# Fitting a nanobody to Gp157

How do you grip a surface with few charges to pair with? This site on Gp157 consists of a strand with exposed backbone, a proline-rich loop and a helical stretch bearing greasy side chains. A binder must cover the nonpolar patches while finding hydrogen-bond partners for the polar groups it buries.

The target sequence is: MNVKCIRFLSAENIVADLVEETDDYITIRDAIVAMPIEDGSKVGFAPFAPLQDPNESELTIPKSMVMYITKVAPNLEEQYNSMFQRIVAPNKKIIV

The starting nanobody is: QVQLQESGGGLVQAGGSLRLSCAASGSVLRILAMGWYRQAPGKEREQVAGIVGKSLTRYADSVKGRFTISRDNDTVYLQMNSLKPEDTAVYYCAASNFVVDWFTIGDPYWGQGTQVTVSS

Here is the predicted structure of the unmutated complex.
């Protein structure tokens, strides 16, 4: 998984799993919009594609619509991953 | 016109268990979050547990370790173990496509409630 913050030229701020990036498009999964609320003191979240078929999770976006893609903070990534039940590599200790 | 149907309430002795369920229907928009709230007579409604997406969960301090929220599509469950008389309340299901600060269910649709009574 590859969780990113994505800002579109239409000004949406997205948290999503970046599944694929080519020269022409990106494919994102489980995209949520982040919105500042209460004068920026809180953040609201909603599905980016709220009418999408519930059995589908991917969107293909023209790269020309993307302002930037950047890393998310580890705490934000952890909460996002918990929301979507992604498999996280186990932290195994080898006991000798 | 989202409709929420709760079930599973009832009368139980202290130390007992109950499992609540709530199915949402009629939503055109994807439901991002579901949760359980409760209200005892003369008290404010409080969040008991919430689930955002598939597995991002939060619990009130008073129920941590005793209650477990889970979700299967647009059906949410609350497993209530080690019940205490202070858990007596009407329990309400909530659903929304909007959350605040990851955990607070924003602008919820509400069920009609189910009574949970825990006797000493």

Every structure and outcome here is computed, and nothing has been measured. Residues are numbered sequentially along each chain, without an antibody numbering scheme. All changes are to the binder, and each design is built on and compared with the best design so far.

1. Do V52W, K54E and F98N improve on the starting design? In CDR2, V52 packs against target M83 and K54 makes a backbone hydrogen bond to it, while F98 in CDR3 lies on target M35, G44 and F45. The prediction is a large step backward. No reliable pose emerges, so there are no new contacts to read. Crowding at 52, the reversed charge or the lost ring could each contribute.

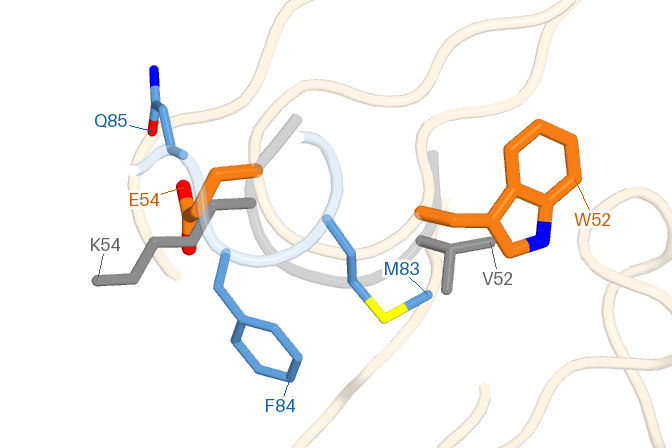
K54E and V52W near target M83, F84 and Q85, with old side chains in gray, new ones in orange and target residues in blue. Only one of the repeated predictions is pictured each time, with dashes for its possible hydrogen bonds; the description keeps to bonds found in a majority of the models.

2. Are R30I and L32F, both in CDR1, affinity-enhancing, reducing or neutral? R30 rests on target P47 and P50 and hydrogen-bonds to the backbone of P50, D53 and E56; L32 touches target A46 and P47. The pair is predicted to enhance affinity and is carried forward. I30 gives up the D53 and E56 bonds, keeps the proline contacts and adds target P54. F32 extends to target I32, F45 and M83, while binder F98 shifts onto target A46. Better nonpolar coverage probably helps, though neither change can claim the gain alone.

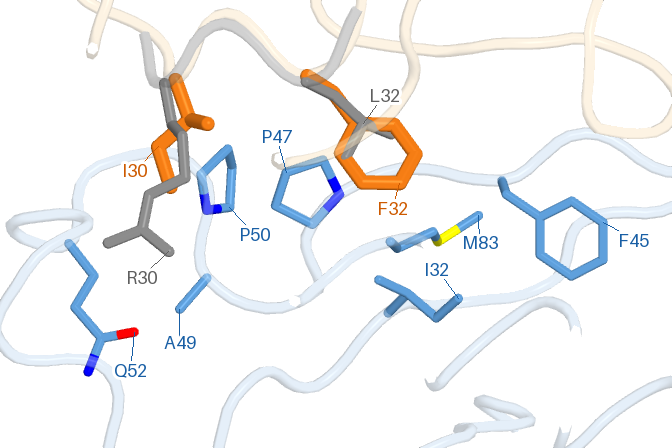
R30I and L32F with target I32, F45, P47, P50 and M83.

3. Does the binder hold more tightly with V52Q and W102Y? V52 sits on target M83, and W102 in CDR3 spans target F45, L76, Q79 and M83. It is predicted to hold less tightly. Q52 only grazes M83, and Y102 retains just F45 and Q79. Both positions thus loosen their hold on the methionine, which plausibly prefers hydrocarbon neighbors to an amide or a hydroxyl.

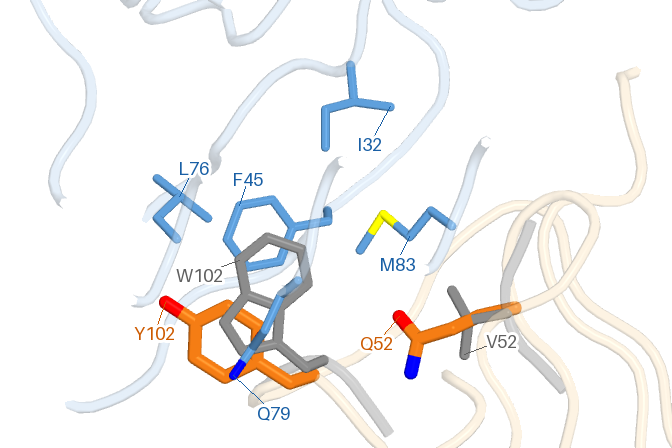
W102Y and V52Q with target F45, L76, Q79 and M83.

4. Is binding lost with V52T and S55T? V52 packs on target M83, while S55 in CDR2 hydrogen-bonds to the backbone of target S82, M83 and Q85. Yes, predicted binding declines. T52 still meets M83, and T55 keeps its contacts except the bond to Q85. That missing bond could matter, as could replacing a valine methyl with a hydroxyl beside the methionine.

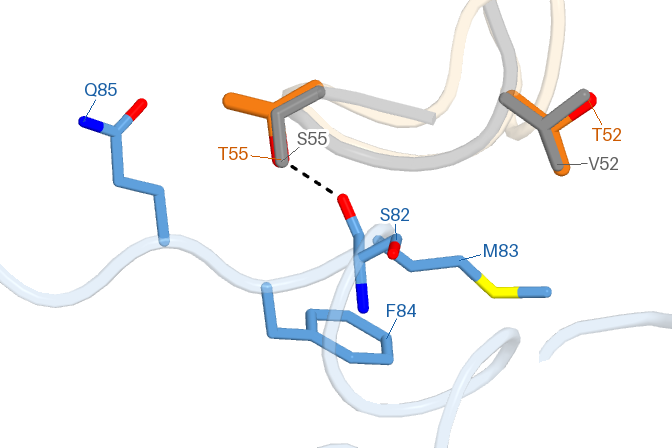
S55T and V52T with target S82, M83, F84 and Q85.

5. Do I30F, G53M and W102F damage binding? I30 covers target P47, P50 and P54, G53 in CDR2 hardly reaches target M83, and W102 lies between the target's strand and helix. They do, and modelled binding suffers. M53 gains packing on target M83 and F84, and F102 touches the same residues as the tryptophan. F30, however, keeps only P54 and loses the backbone bond to P50, making it the likeliest cause.

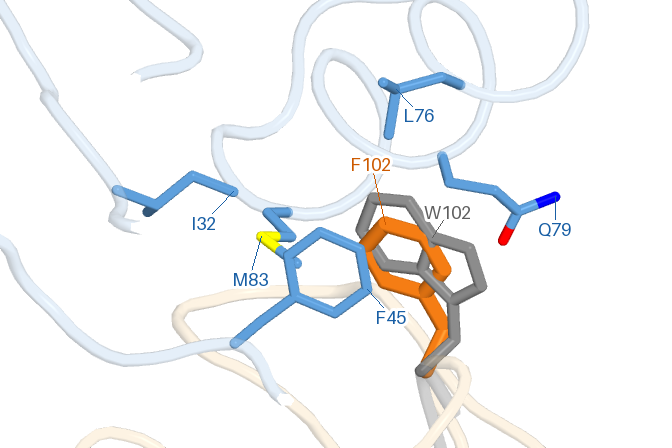
W102F with target I32, F45, L76, Q79 and M83.

6. What follows from I30R, K54R and G106A? I30 packs on the target's prolines, K54 bonds to the backbone of target M83, and G106 in CDR3 has no lasting target contact. The computed result is reduced binding. R30 recovers its bonds to target D53 and E56 but leaves P47 and P54, and A106 stays out of contact. R54 gains a salt bridge to target D30 and contacts with F84, but approaches the like-charged target R86. The new polar bonds may not repay the lost proline packing.

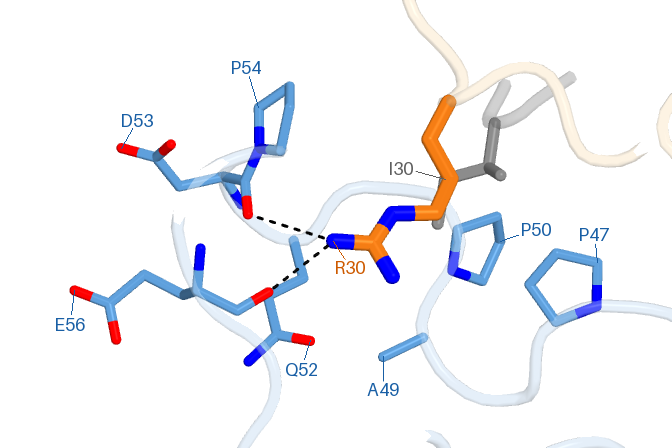
I30R with target P47, P50, D53, P54 and E56.

7. Are I30L, S55P and F98W an improvement? I30 sits on the prolines, S55 bonds to the backbone of target S82, M83 and Q85, and F98 packs on target A46. No, they are a predicted step backward. L30 preserves the isoleucine's contacts and W98 adds target G44. But P55 loses the serine's hydrogen bonds, and binder L56 loses its backbone bond to S82. Proline has no backbone NH and restricts the chain's shape, so it probably disrupts this part of CDR2.

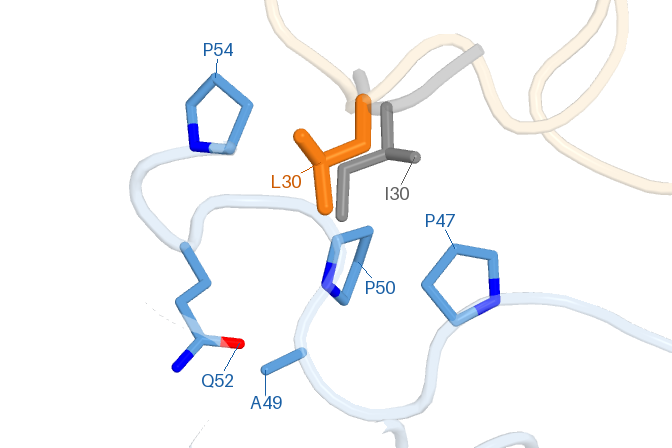
I30L with target P47, A49, P50, Q52 and P54.

8. How should L29N, I30K and F98A be classed? L29 in CDR1 covers target P50 and L51, I30 the three prolines, and F98 target A46. They are predicted to be strongly affinity-reducing. N29 keeps only P50, K30 keeps only P54 and drops the backbone bond, and A98 scarcely reaches the strand. Stripping hydrophobic contact from two parts of the interface at once likely explains the size of the fall.

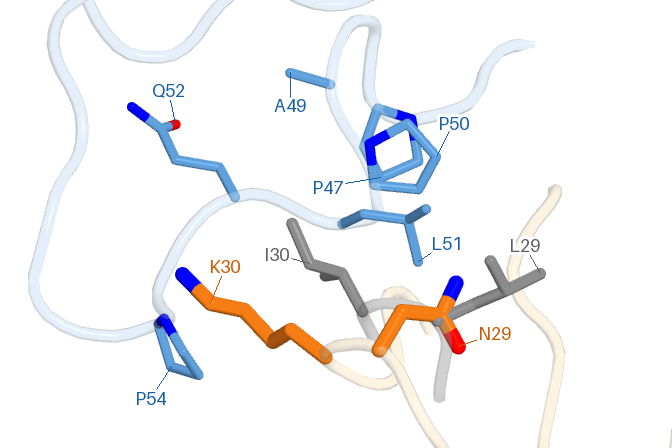
I30K and L29N with target P47, P50, L51 and P54.

9. Do L29I and I30W give a tighter grip? L29 lies against target P50 and L51, and I30 against P47, P50 and P54. No, the expected grip is weaker. I29 keeps both partners, while W30 holds the backbone bond but trades packing on P50 for target F84. A large ring may fit this loop less well than a compact side chain, although the new branching at 29 could also cost something.

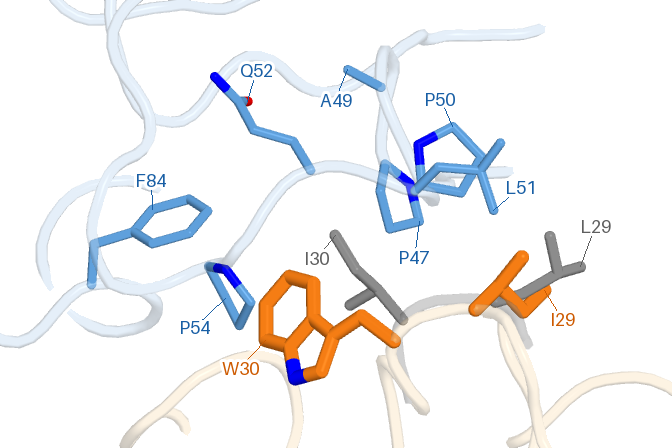
I30W and L29I with target P47, P50, L51, P54 and F84.

10. Is binding lost with F98W and W102L? F98 touches target A46, and W102 touches target F45, L76, Q79 and M83. No, binding is predicted to be gained, and both changes stay. W98 spreads across target I37, G44 and A46. L102 releases L76 but keeps the rest, and binder V99 stops packing on F45. The indole may cover the strand better while leucine fits more easily beside the helix. W98 also appeared in design 7, so it does not guarantee a gain.

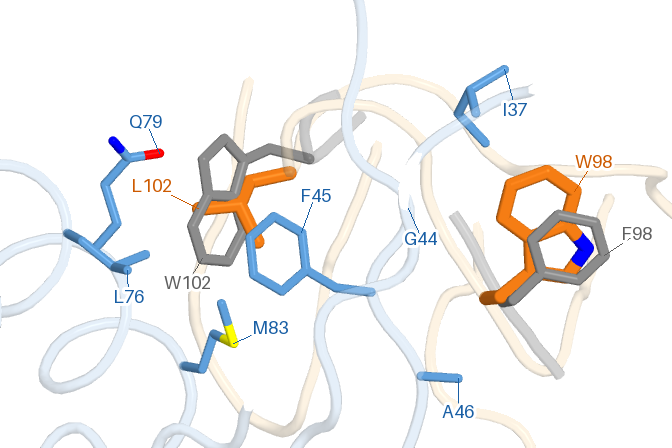
W102L and F98W with target I37, G44, F45, A46, L76, Q79 and M83.

11. Do L29D, I30Q and L102I harm binding? L29 packs on target P50 and L51, I30 on P47 and P50, and L102 on F45, Q79 and M83. They do, according to the prediction. I102 keeps the leucine's partners, but D29 loses L51, and Q30 merely brushes the prolines, without the backbone bond. The likely trouble is again polar side chains facing a nonpolar loop.

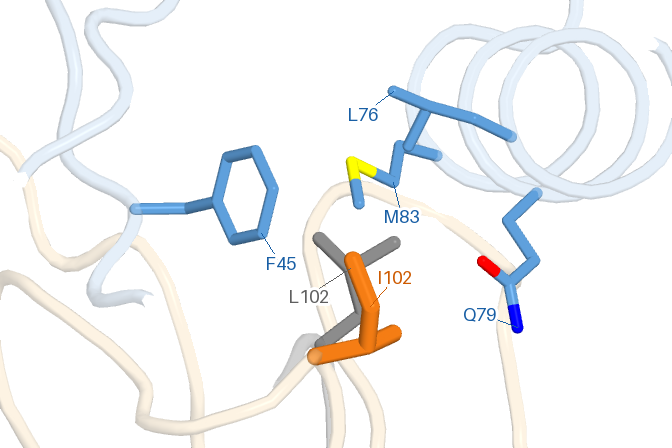
L102I with target F45, L76, Q79 and M83.

12. What is the consequence of G53S, N97E and F103Y? G53 lightly touches target M83; in CDR3, N97 skims target F45, A46, P47 and P50, and F103 skims target Q79. Predicted binding is greatly reduced. S53 now packs on M83, E97 and Y103 remain marginal, and binder L56 loses its backbone bond to target S82. These small shifts do not explain so large a drop. An unpaired charge at 97 or a loop strained by losing glycine are possibilities.

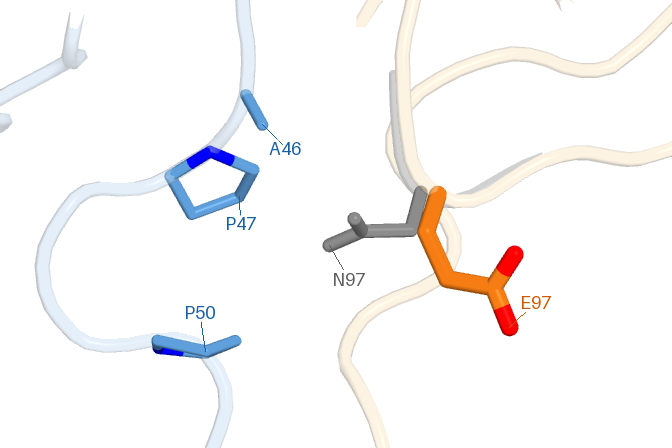
N97E with target A46, P47 and P50.

13. Do D101L and F103S improve on the best design so far? D101 in CDR3 packs on target K42 and bonds to the backbone of target V43 through both its main chain and its side chain; F103 just reaches target Q79. No, the model shows a step backward. L101 retains only the main-chain bond, and S103 has no stable contact. The aspartate seems to do polar work that leucine cannot, though the lost ring at 103 may count too.

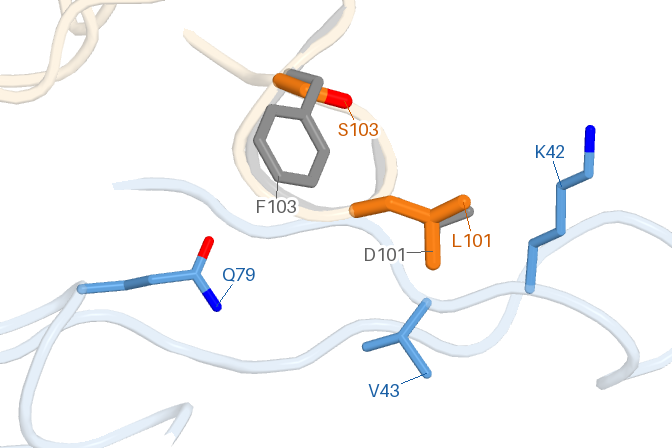
D101L and F103S with target K42, V43 and Q79.

14. Are F32L, K54R and S55G affinity-enhancing, reducing or neutral? F32 contacts target I32, F45, A46, P47 and M83, K54 bonds to the backbone of M83, and S55 to that of S82 and M83. They are predicted to enhance affinity, and all three are kept. L32 packs only on P47, R54 keeps the M83 bond, and G55 makes a backbone bond to S82. Binder L56 gains target Q79, while W98 loses target I37. The contacts alone do not explain the gain; glycine may let CDR2 settle more comfortably against the helix end.

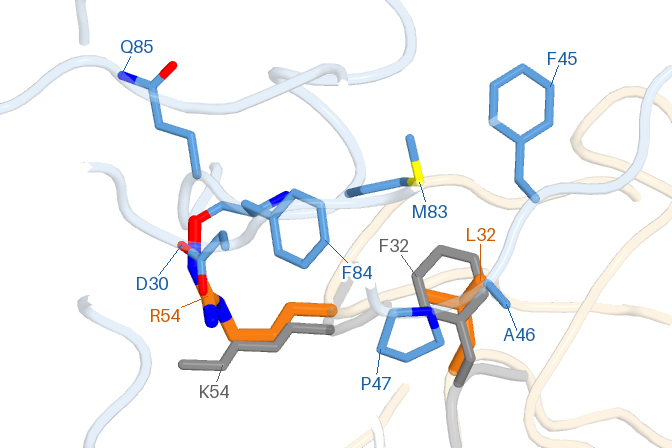
F32L and K54R with target D30, F45, P47, M83 and F84.

15. Do N97H, W98E and L102F make binding tighter? N97 skims the target from F45 to P50, W98 covers target G44 and A46, and L102 meets target F45, Q79 and M83. No, predicted binding is far weaker. H97 remains peripheral and E98 barely meets the strand. F102 adds target L76 and binder R54 forms a salt bridge with target D30, but neither rescues the design. Replacing an indole with a carboxylate over a nonpolar patch is the most plausible cause.

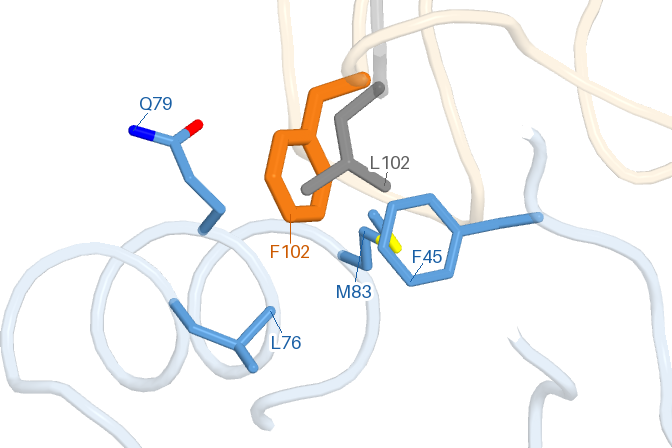
L102F with target F45, L76, Q79 and M83.

16. Is binding lost with V28I and L29V? In CDR1, V28 grazes target P50 and L51, and L29 packs on both. No, predicted binding is about the same, so the best design so far stands. I28 stays marginal, V29 keeps only P50, and binder I30 picks up target P54. This edge appears to tolerate modest swaps among aliphatic residues.

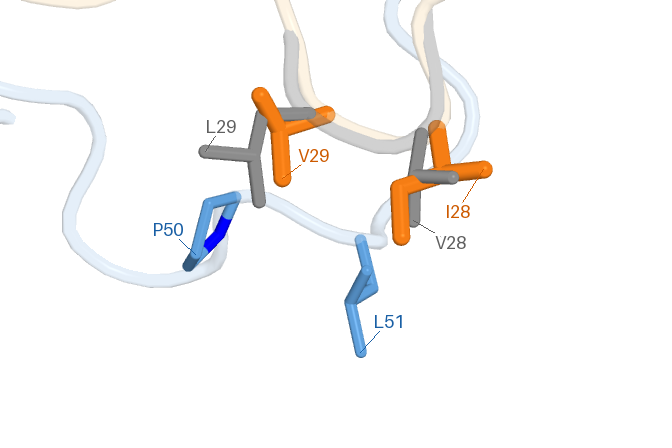
L29V and V28I with target P50 and L51.

The best overall is design 14, which differs from the start by R30I, K54R, S55G, F98W and W102L, with position 32 back at leucine. It is predicted to bind far better than the starting nanobody, and its modelled interface is confident.

Its sequence is: QVQLQESGGGLVQAGGSLRLSCAASGSVLIILAMGWYRQAPGKEREQVAGIVGRGLTRYADSVKGRFTISRDNDTVYLQMNSLKPEDTAVYYCAASNWVVDLFTIGDPYWGQGTQVTVSS

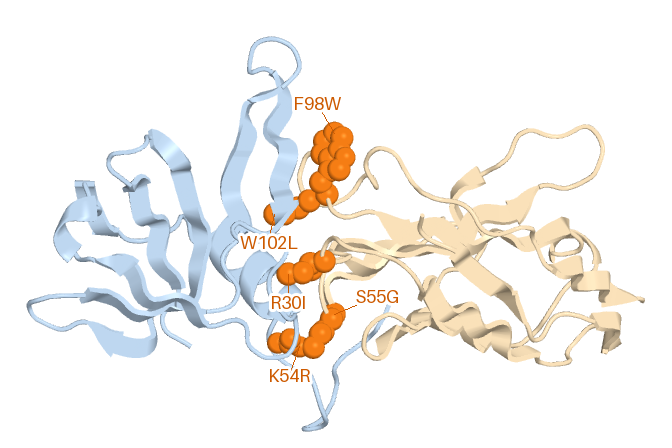
The final complex, with the target in pale blue, the binder in pale orange and side chains that differ from the start as orange spheres.

So what does Gp157 want? On its proline-rich loop, the predictions favor aliphatic side chains: binder L29 on target P50 and L51, and I30 on P47 and P50, with its backbone bond to P50 intact. Leucine suffices at 32. Designs that introduce polar residues at 29 or 30, or aromatic rings at 30, fare worse.

Along the strand, they favor a large aromatic at binder 98 over target G44 and A46, V100 against target I37 and K42, and hydrogen bonds from binder V99 and D101 to the backbone of target F45 and V43. Every design with a small or polar residue at 98 falls sharply, as do both that replace N97.

At the helix, they favor binder V52, L56 and L102 around target M83, with backbone bonds from binder 54, 55 and 56 to target M83 and S82. Glycine suits 55, while proline there and polar or bulky residues at 52 are best avoided. Because the changes came in groups, these preferences are inferences, but together they point to well-fitted hydrophobic side chains that leave the backbone hydrogen bonds in place.